Varying a minibinder against a Streptomyces YwqK family antitoxin

The target is a toxin-antitoxin system YwqK family antitoxin from an unclassified Streptomyces.

Target sequence: MKVTNEPLRARTRLGLPDDADAFKEIRGLSAERQELDSMMNQVHRIDIDDPDVDMDMSHRMLYRSELFTGEVAEYQGGQMVCLDTYVDGIRNGSSQMWHPDGSLRLQGTVINGVASEEFLEWHPNGALKSRKFFDNEIYSLREETTWDEKGNAVRDWHRE

Starting minibinder sequence: EIDFEDYLVLSARLTEDGRLEVVSSEGEKIVVSTKALIKALARNPPGRSVKLDEDHTVFKLFPKDRPEREYYEKFLSLLKAAANQ

The predicted pose of the binder on its target:
């Protein structure tokens, strides 16, 4: 059993209502996430630079004053460089980024605004740059390995 | 309960003119448009925790270790660049 030996009261305090409050309204829509994912083949895509893109007081994305569900793309010089999926204004689904030459830069999944397990990033030459693992219980980076453009390991870090 | 002494904390509040004041636990204060914050969040690689409180929206926590310190500084740099728009 690899349970941490930290005191129970510290773990109770780490289960802060604020973290739960941040995701309460989003969790109420989680059952609909699967339905929305099945509808992604008919997704609404908007440009992040559209003047109708805004944000509410809980930092949820609005489009034309309504919570946005669909894909949000960012373009540089006509080239798509970011594409994220949103459900009711919160990042939820695939997250992708590209280098200016169109090669894949980053790939991962976000669930209810939080990075989910594995994120991969590549150098412009196509070599793997980083592999990150996120711990959903503490909402933080758990492990990170990075490599230089020649494939040499540069960092191998984990949270204790 | 999180011991905030172990974290770099970012929070934001809406100002009366419709912009956002982002405040760090190290005393940085950056006022940005809502659009600018949206773009900065979209460009910030995942790996940050998100937390809200009753009085202010805490939206990022960075543990005070080397990997997360670098991400904190990068995010502030993005916000400062956006604030000049």
């Amino acid at each position: 059993m690899k349970v941490t030996n930290e005191p129970l009261r510290a773990r109770t305090r780490l289960g802060l209502p604020d973290d739960a409050d941040a995701f309460k309204e989003i969790r109420g829509l989680s059952a609909e996430r699967q339905e929305l994912d099945s509808m992604m083949n008919q997704v609404h895509r908007i440009d992040i630079d559209d003047p109708d893109v805004d944000m509410d007081m809980s930092h949820r994305m609005l489009y034309r004053s309504e919570l946005f569900t669909g894909e949000v793309a960012e373009y540089q010089g006509g080239q798509m460089v970011c594409l994220d999926t949103y459900v009711d204004g919160i990042r939820n689904g695939s997250s992708q980024m590209w280098h200016p030459d169109g090669s894949l830069r980053l790939q991962g999944t976000v669930i209810n605004g939080v990075a989910s397990e594995e994120f991969l990033e590549w150098h412009p030459n196509g070599a793997l740059k980083s592999r990150k693992f996120f711990d959903n219980e503490i909402y933080s980076l758990r492990e990170e390995t990075t490599w230089d453009e020649k494939g040499n390991a540069v960092r191998d870090w984990h949270r204790e | 309960e999180i011991d905030f002494e172990d974290y770099l904390v970012l929070s934001a509040r809406l100002t009366e003119d419709g912009r956002l004041e982002v405040v760090s636990s190290e005393g940085e204060k950056i006022v940005v448009s809502t659009k600018a914050l949206i773009k900065a969040l979209a460009r910030n690689p995942p790996g940050r925790s998100v937390k809200l409180d009753e009085d202010h929206t805490v939206f990022k926590l960075f543990p005070k270790d080397r990997p997360e310190r670098e991400y904190y500084e990068k995010f502030l740099s993005l916000l400062k660049a956006a604030a000049n728009q």

All structures and effects on binding described here are computed predictions, and none has been tested by experiment.

Is binding preserved, improved, or reduced following K35V in the binder's first helix? Preserved, by prediction. Lys35 hydrogen-bonds to the backbone of target Ile48 and Asp50, whereas valine has no polar tip and only grazes target Ile48 and Asp49. Binder Ile38 and Lys39 pick up contacts that may compensate. The starting design remains the current lead.

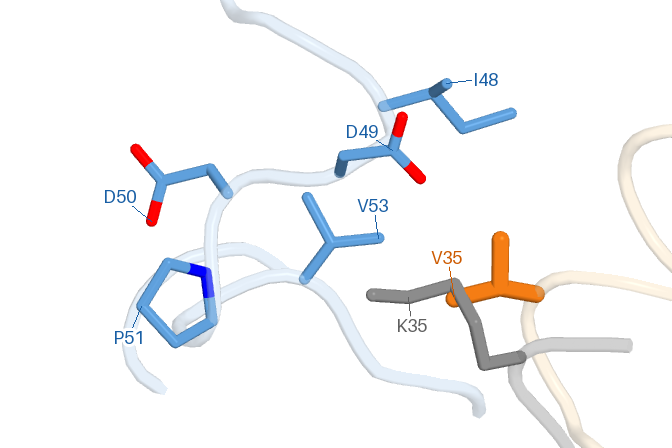
K35V near target Ile48, Asp49 and Asp50, with the old side chain in gray, the new one in orange and target residues in blue. These views use one predicted model apiece and draw its polar contacts as dashes; the text goes by what most predictions agree on, which may be fewer bonds.

Which label fits F4Y, L14K and Y71L together: beneficial, detrimental, or neutral? Neutral in the model, so the changes are not kept. Binder position 4 has no steady contact either way, and Lys14 in the first strand merely brushes target Met57. In the second helix, replacing Tyr71 with leucine removes hydrogen bonds to target Lys132 and Glu144, which suggests that these bonds are dispensable in this setting.

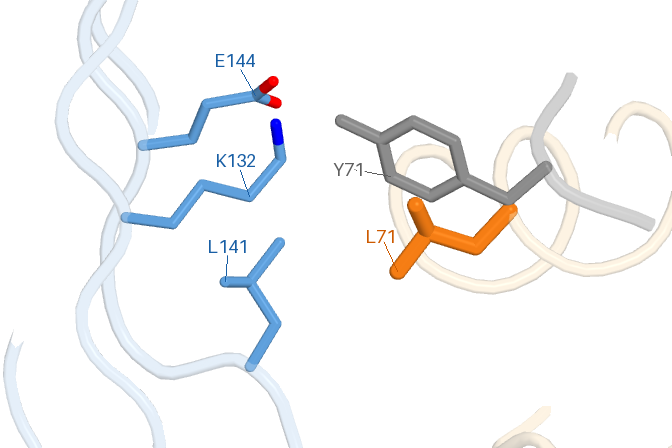
Y71L beside target Lys132, Leu141 and Glu144.

Would a variant with E1V, D53N and D65K bind more weakly than the current lead, or more strongly? Far more weakly, the prediction says, and it is dropped. Of these binder loop residues, only Asp65 has a steady partner beforehand, forming a salt bridge with target Arg159. A lysine there might repel the arginine, but the variant cannot be placed reliably on the target, so the cause is uncertain.

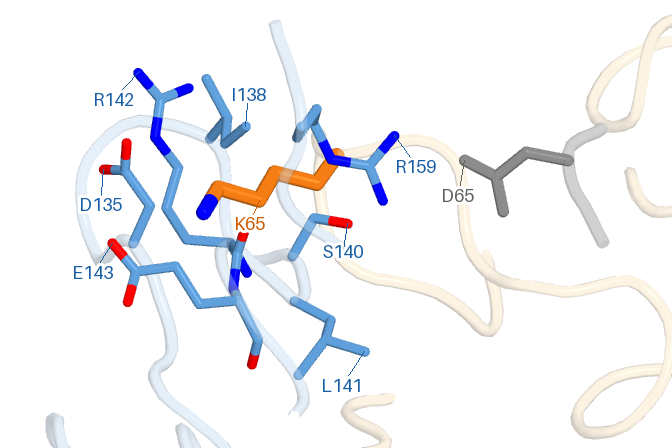
D65K, with the variant laid onto the earlier design's pose, near target Ser140, Leu141 and Arg159.

How about E54R: good idea or bad idea for binding? Neither, really, as predicted binding holds steady. Glu54 sits in a binder loop without a lasting target contact, and arginine only just reaches target Met57. Reversing a charge so peripheral seems to matter little, and the current lead stays.

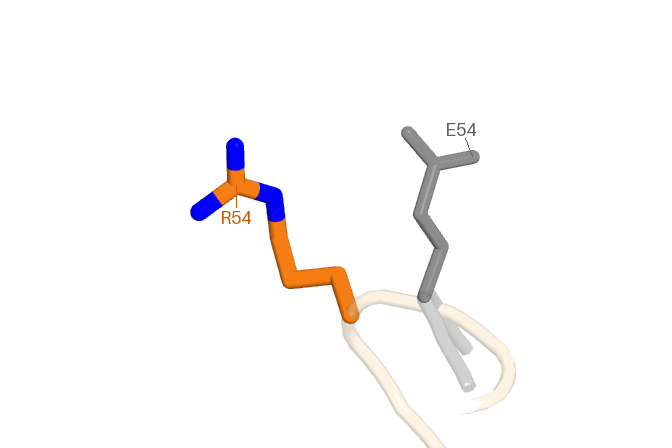
E54R, with the old binder laid onto the new pose and no target residue close enough to be drawn.

Does L20W, in the binder's second strand, preserve, improve, or reduce binding? It improves predicted binding. Leu20 hardly reaches target Met55 and His59, while tryptophan rests against both. Its broad indole ring probably fills space that leucine leaves open, offering a good surface for a methionine and a histidine ring. This variant becomes the current lead.

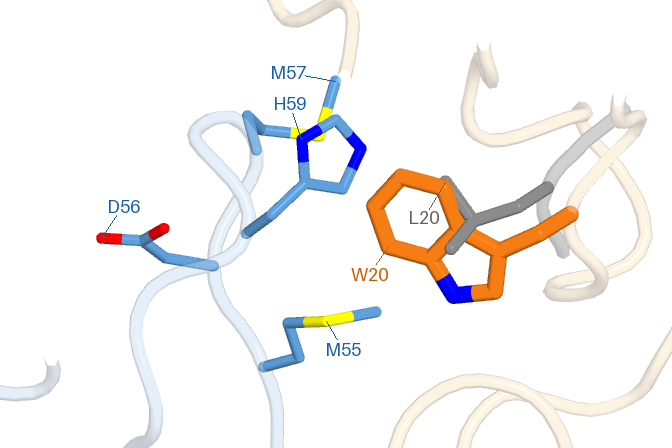
L20W beside target Met55, Asp56, Met57 and His59.

Is the combination of L14K, L37F and P46Y beneficial, detrimental, or neutral? Beneficial, by a large computed margin. Binder position 14 trades leucine's contact with target Met57 for a salt bridge to target Asp54 and a hydrogen bond to the Met55 backbone. In the first helix, Phe37 keeps leucine's contact with target Met55 and adds His59. In a binder loop, Pro46 only skims target Ala115, whereas tyrosine lies against target Phe119, Lys132 and Phe134.

Aromatic packing and charge pairing plausibly both help, though no single change can take the credit. Lys14 forms no such salt bridge in the earlier variant containing it, so its role appears to depend on its neighbors. All three changes join Trp20 in the current lead.

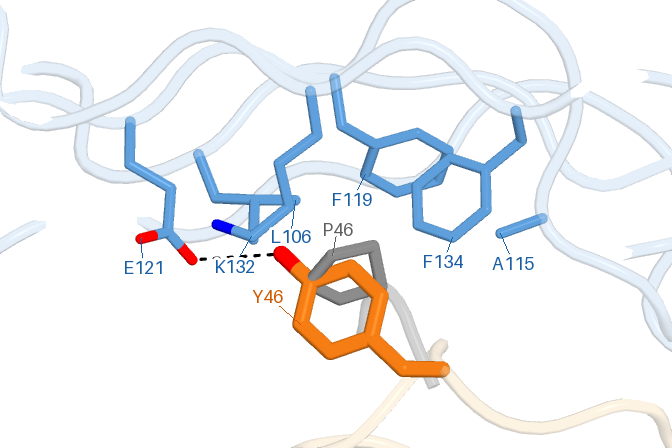
P46Y among target Ala115, Phe119, Lys132 and Phe134.

Would the K14R variant bind more weakly than the current lead, or more strongly? Probably neither, since the two are modeled as roughly equal. Arginine keeps the positive charge, the salt bridge to target Asp54 and the hydrogen bond to the target's Met55 backbone. Either residue seems to serve, and Lys14 stays.

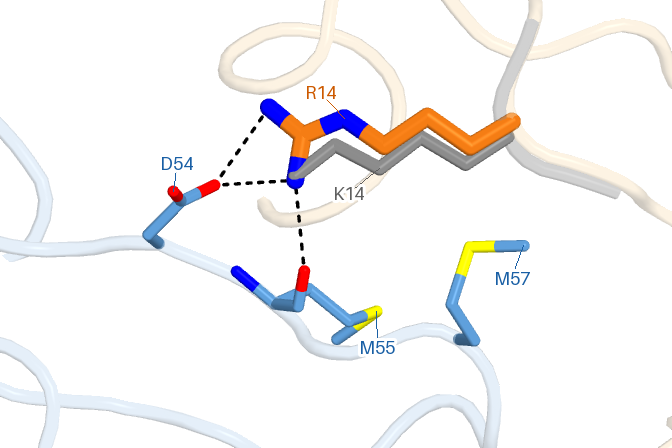
K14R beside target Asp54, Met55 and Met57.

What about Y46F, R48K and E68D together, a good idea or a bad one? A bad idea by prediction, as binding drops. In the binder loop, Phe46 retains tyrosine's partners and adds target Ala115, while Lys48 keeps arginine's contact with target Tyr139 and adds Val114. In the second helix, Glu68 touches target Leu141 and hydrogen-bonds to its backbone, but the shorter aspartate turns to target Ser140 and Arg159. Binder Asp65 also loses touch with target Trp157. These losses may explain the drop, though no change is isolated. None is kept.

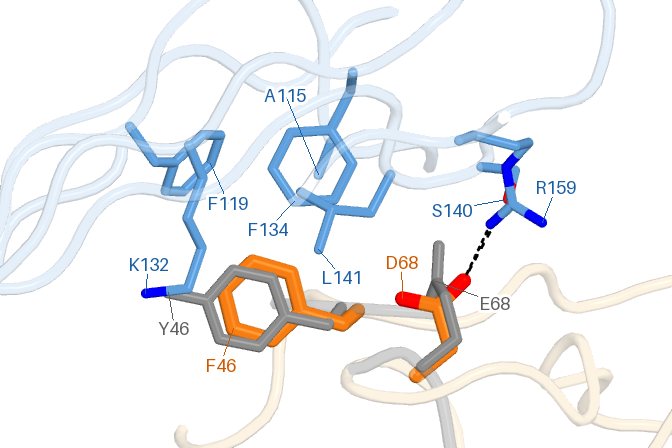
Y46F and E68D with target Phe119, Phe134, Ser140, Leu141 and Arg159.

Is binding preserved, improved, or reduced following Y46F, K51R and D65S, all in binder loops? It is predicted to be preserved, leaving the current lead in place. Phe46 again holds tyrosine's contacts, which suggests that the ring matters more than the hydroxyl and that the previous drop owes more to the other changes. Arg51 hydrogen-bonds to target Ser58, where lysine has no steady partner. Ser65 gives up the salt bridge to target Arg159, but binder Glu68 takes it over, perhaps covering the loss.

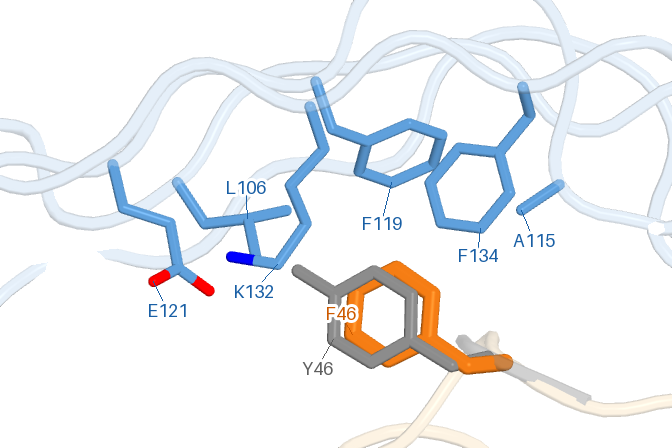
Y46F among target Ala115, Phe119, Lys132 and Phe134.

Which word suits A42S in the binder's first helix: beneficial, detrimental, or neutral? Neutral, as computed. Ala42 lightly touches target Ile48, Asp84, Arg91 and Met97, and serine makes a hydrogen bond to that aspartate. The bond may only repay the cost of taking both polar groups away from water. Ala42 stays.

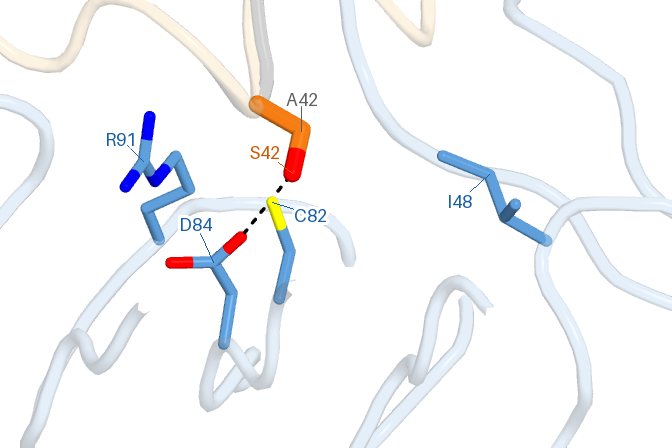
A42S near target Ile48, Cys82, Asp84 and Arg91.

Would K35R make binding weaker than in the current lead, or stronger? Probably neither, with the prediction about level. Arginine keeps lysine's contact with target Asp49 but loses the hydrogen bonds to the backbone of target Ile48 and Asp50. As with valine at this position, those bonds appear to count for little. The change is not adopted.

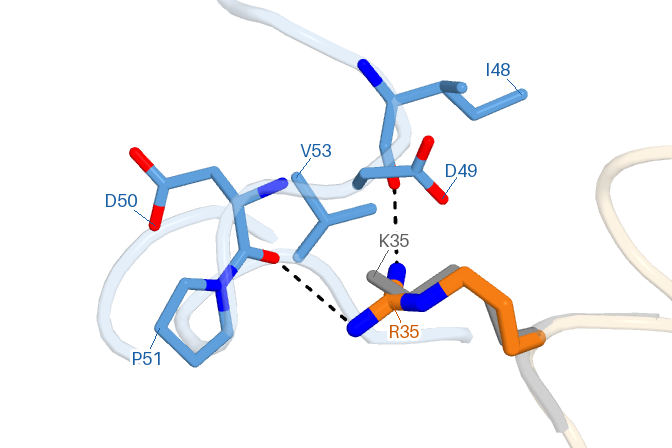
K35R beside target Ile48, Asp49 and Asp50.

Is it a good idea or a bad one to combine I38R, K39V and R48I? A bad one in the model, where binding drops, so the variant is set aside. In the first helix, Ile38 nestles against target Ile48, Asp54 and Met55. Arginine adds hydrogen bonds to the target backbone there but brings a charge into a partly nonpolar patch, and binder Lys14 and Trp20 each lose some contact. Val39 forfeits lysine's salt bridge to target Asp49, although binder Lys35 forms one instead. Binder Ile48 still meets target Tyr139, so the helix changes are the likelier cause.

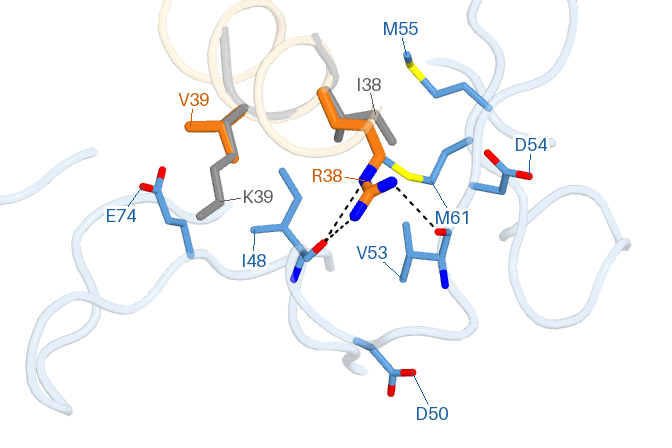
I38R and K39V with target Ile48, Val53, Asp54, Met55 and Glu74.

Do I38Y, A42L and Y71V together preserve, improve, or reduce binding? They reduce predicted binding and are not kept. Tyr38 adds hydrogen bonds to target Asp54 and the Met55 backbone, and Leu42 reaches beyond alanine to target Val72, Glu74 and Cys82. Yet binder Lys14 loses its own bond to that backbone, and Trp20 parts from target Asp56, as in the Arg38 variant. Val71 also gives up tyrosine's contacts with target Leu141 and Glu144. Bulk at position 38 may unsettle its neighbors, but the three effects cannot be separated.

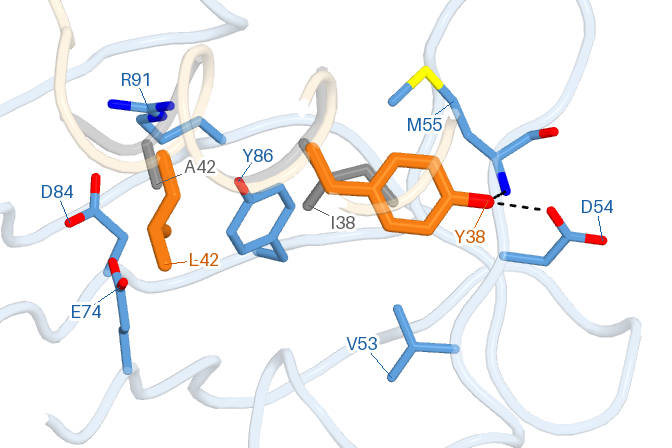
I38Y and A42L with target Val53, Asp54, Met55, Glu74 and Asp84.

Would you call Y46M beneficial, detrimental, or neutral? Strongly detrimental, according to the prediction. Methionine still touches target Lys132 and Phe134 but loses Phe119, and binder Tyr71 slips off target Leu141. A flexible nonpolar chain apparently cannot replace a flat ring against these phenylalanines. Tyr46 stays.

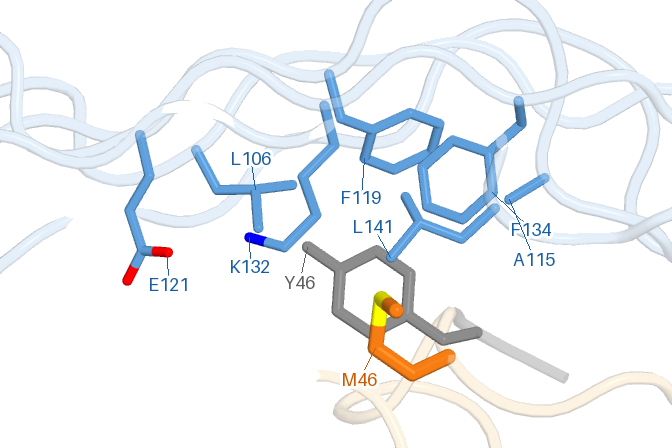
Y46M near target Phe119, Lys132, Phe134 and Leu141.

Would the Y46K variant bind more weakly than the current lead, or more strongly? It is expected to bind far more weakly. Of tyrosine's target partners, lysine keeps only Phe134, and binder Asp65 and Glu68 lose packing against target Trp157 and Leu141. The missing ring is again a likely cause, perhaps compounded by a positive charge near target Lys132.

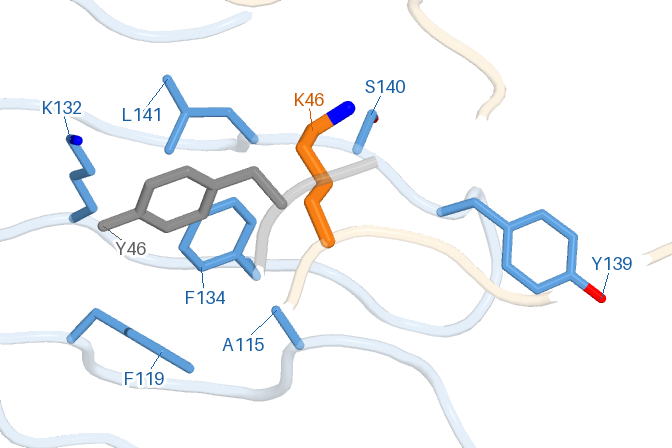
Y46K near target Phe119, Lys132, Phe134 and Tyr139.

The best design overall carries L14K, L20W, L37F and P46Y. It is predicted to bind far better than the start, and its interface is modeled with confidence.

Final sequence: EIDFEDYLVLSARKTEDGRWEVVSSEGEKIVVSTKAFIKALARNPYGRSVKLDEDHTVFKLFPKDRPEREYYEKFLSLLKAAANQ

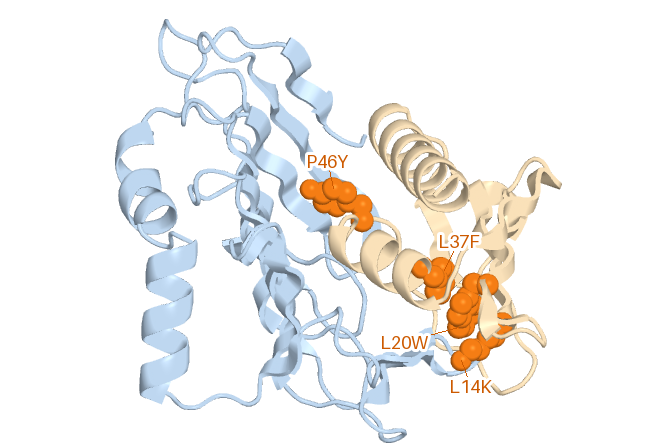
The whole final complex, with the target in pale blue, the binder in pale orange and the side chains that differ from the start as orange spheres.

Against this target, the predictions favor aromatic side chains at two patches. Binder position 46 needs a ring against target Phe119, Lys132 and Phe134, either tyrosine or, apparently, phenylalanine. Around target Met55 and His59, binder Trp20 helps in its own right, while Phe37 and Lys14 belong to the best combination. Lysine or arginine at position 14 pairs equally well with target Asp54.

The predictions also favor keeping binder Ile38, Lys39 and Glu68, though that evidence comes from combined changes. Positions 35, 42 and 54 tolerate the single changes tried, without gain. Methionine and lysine at position 46 are the clearest things to avoid, followed more tentatively by a large side chain at position 38 and a positive charge at position 65, near target Arg159.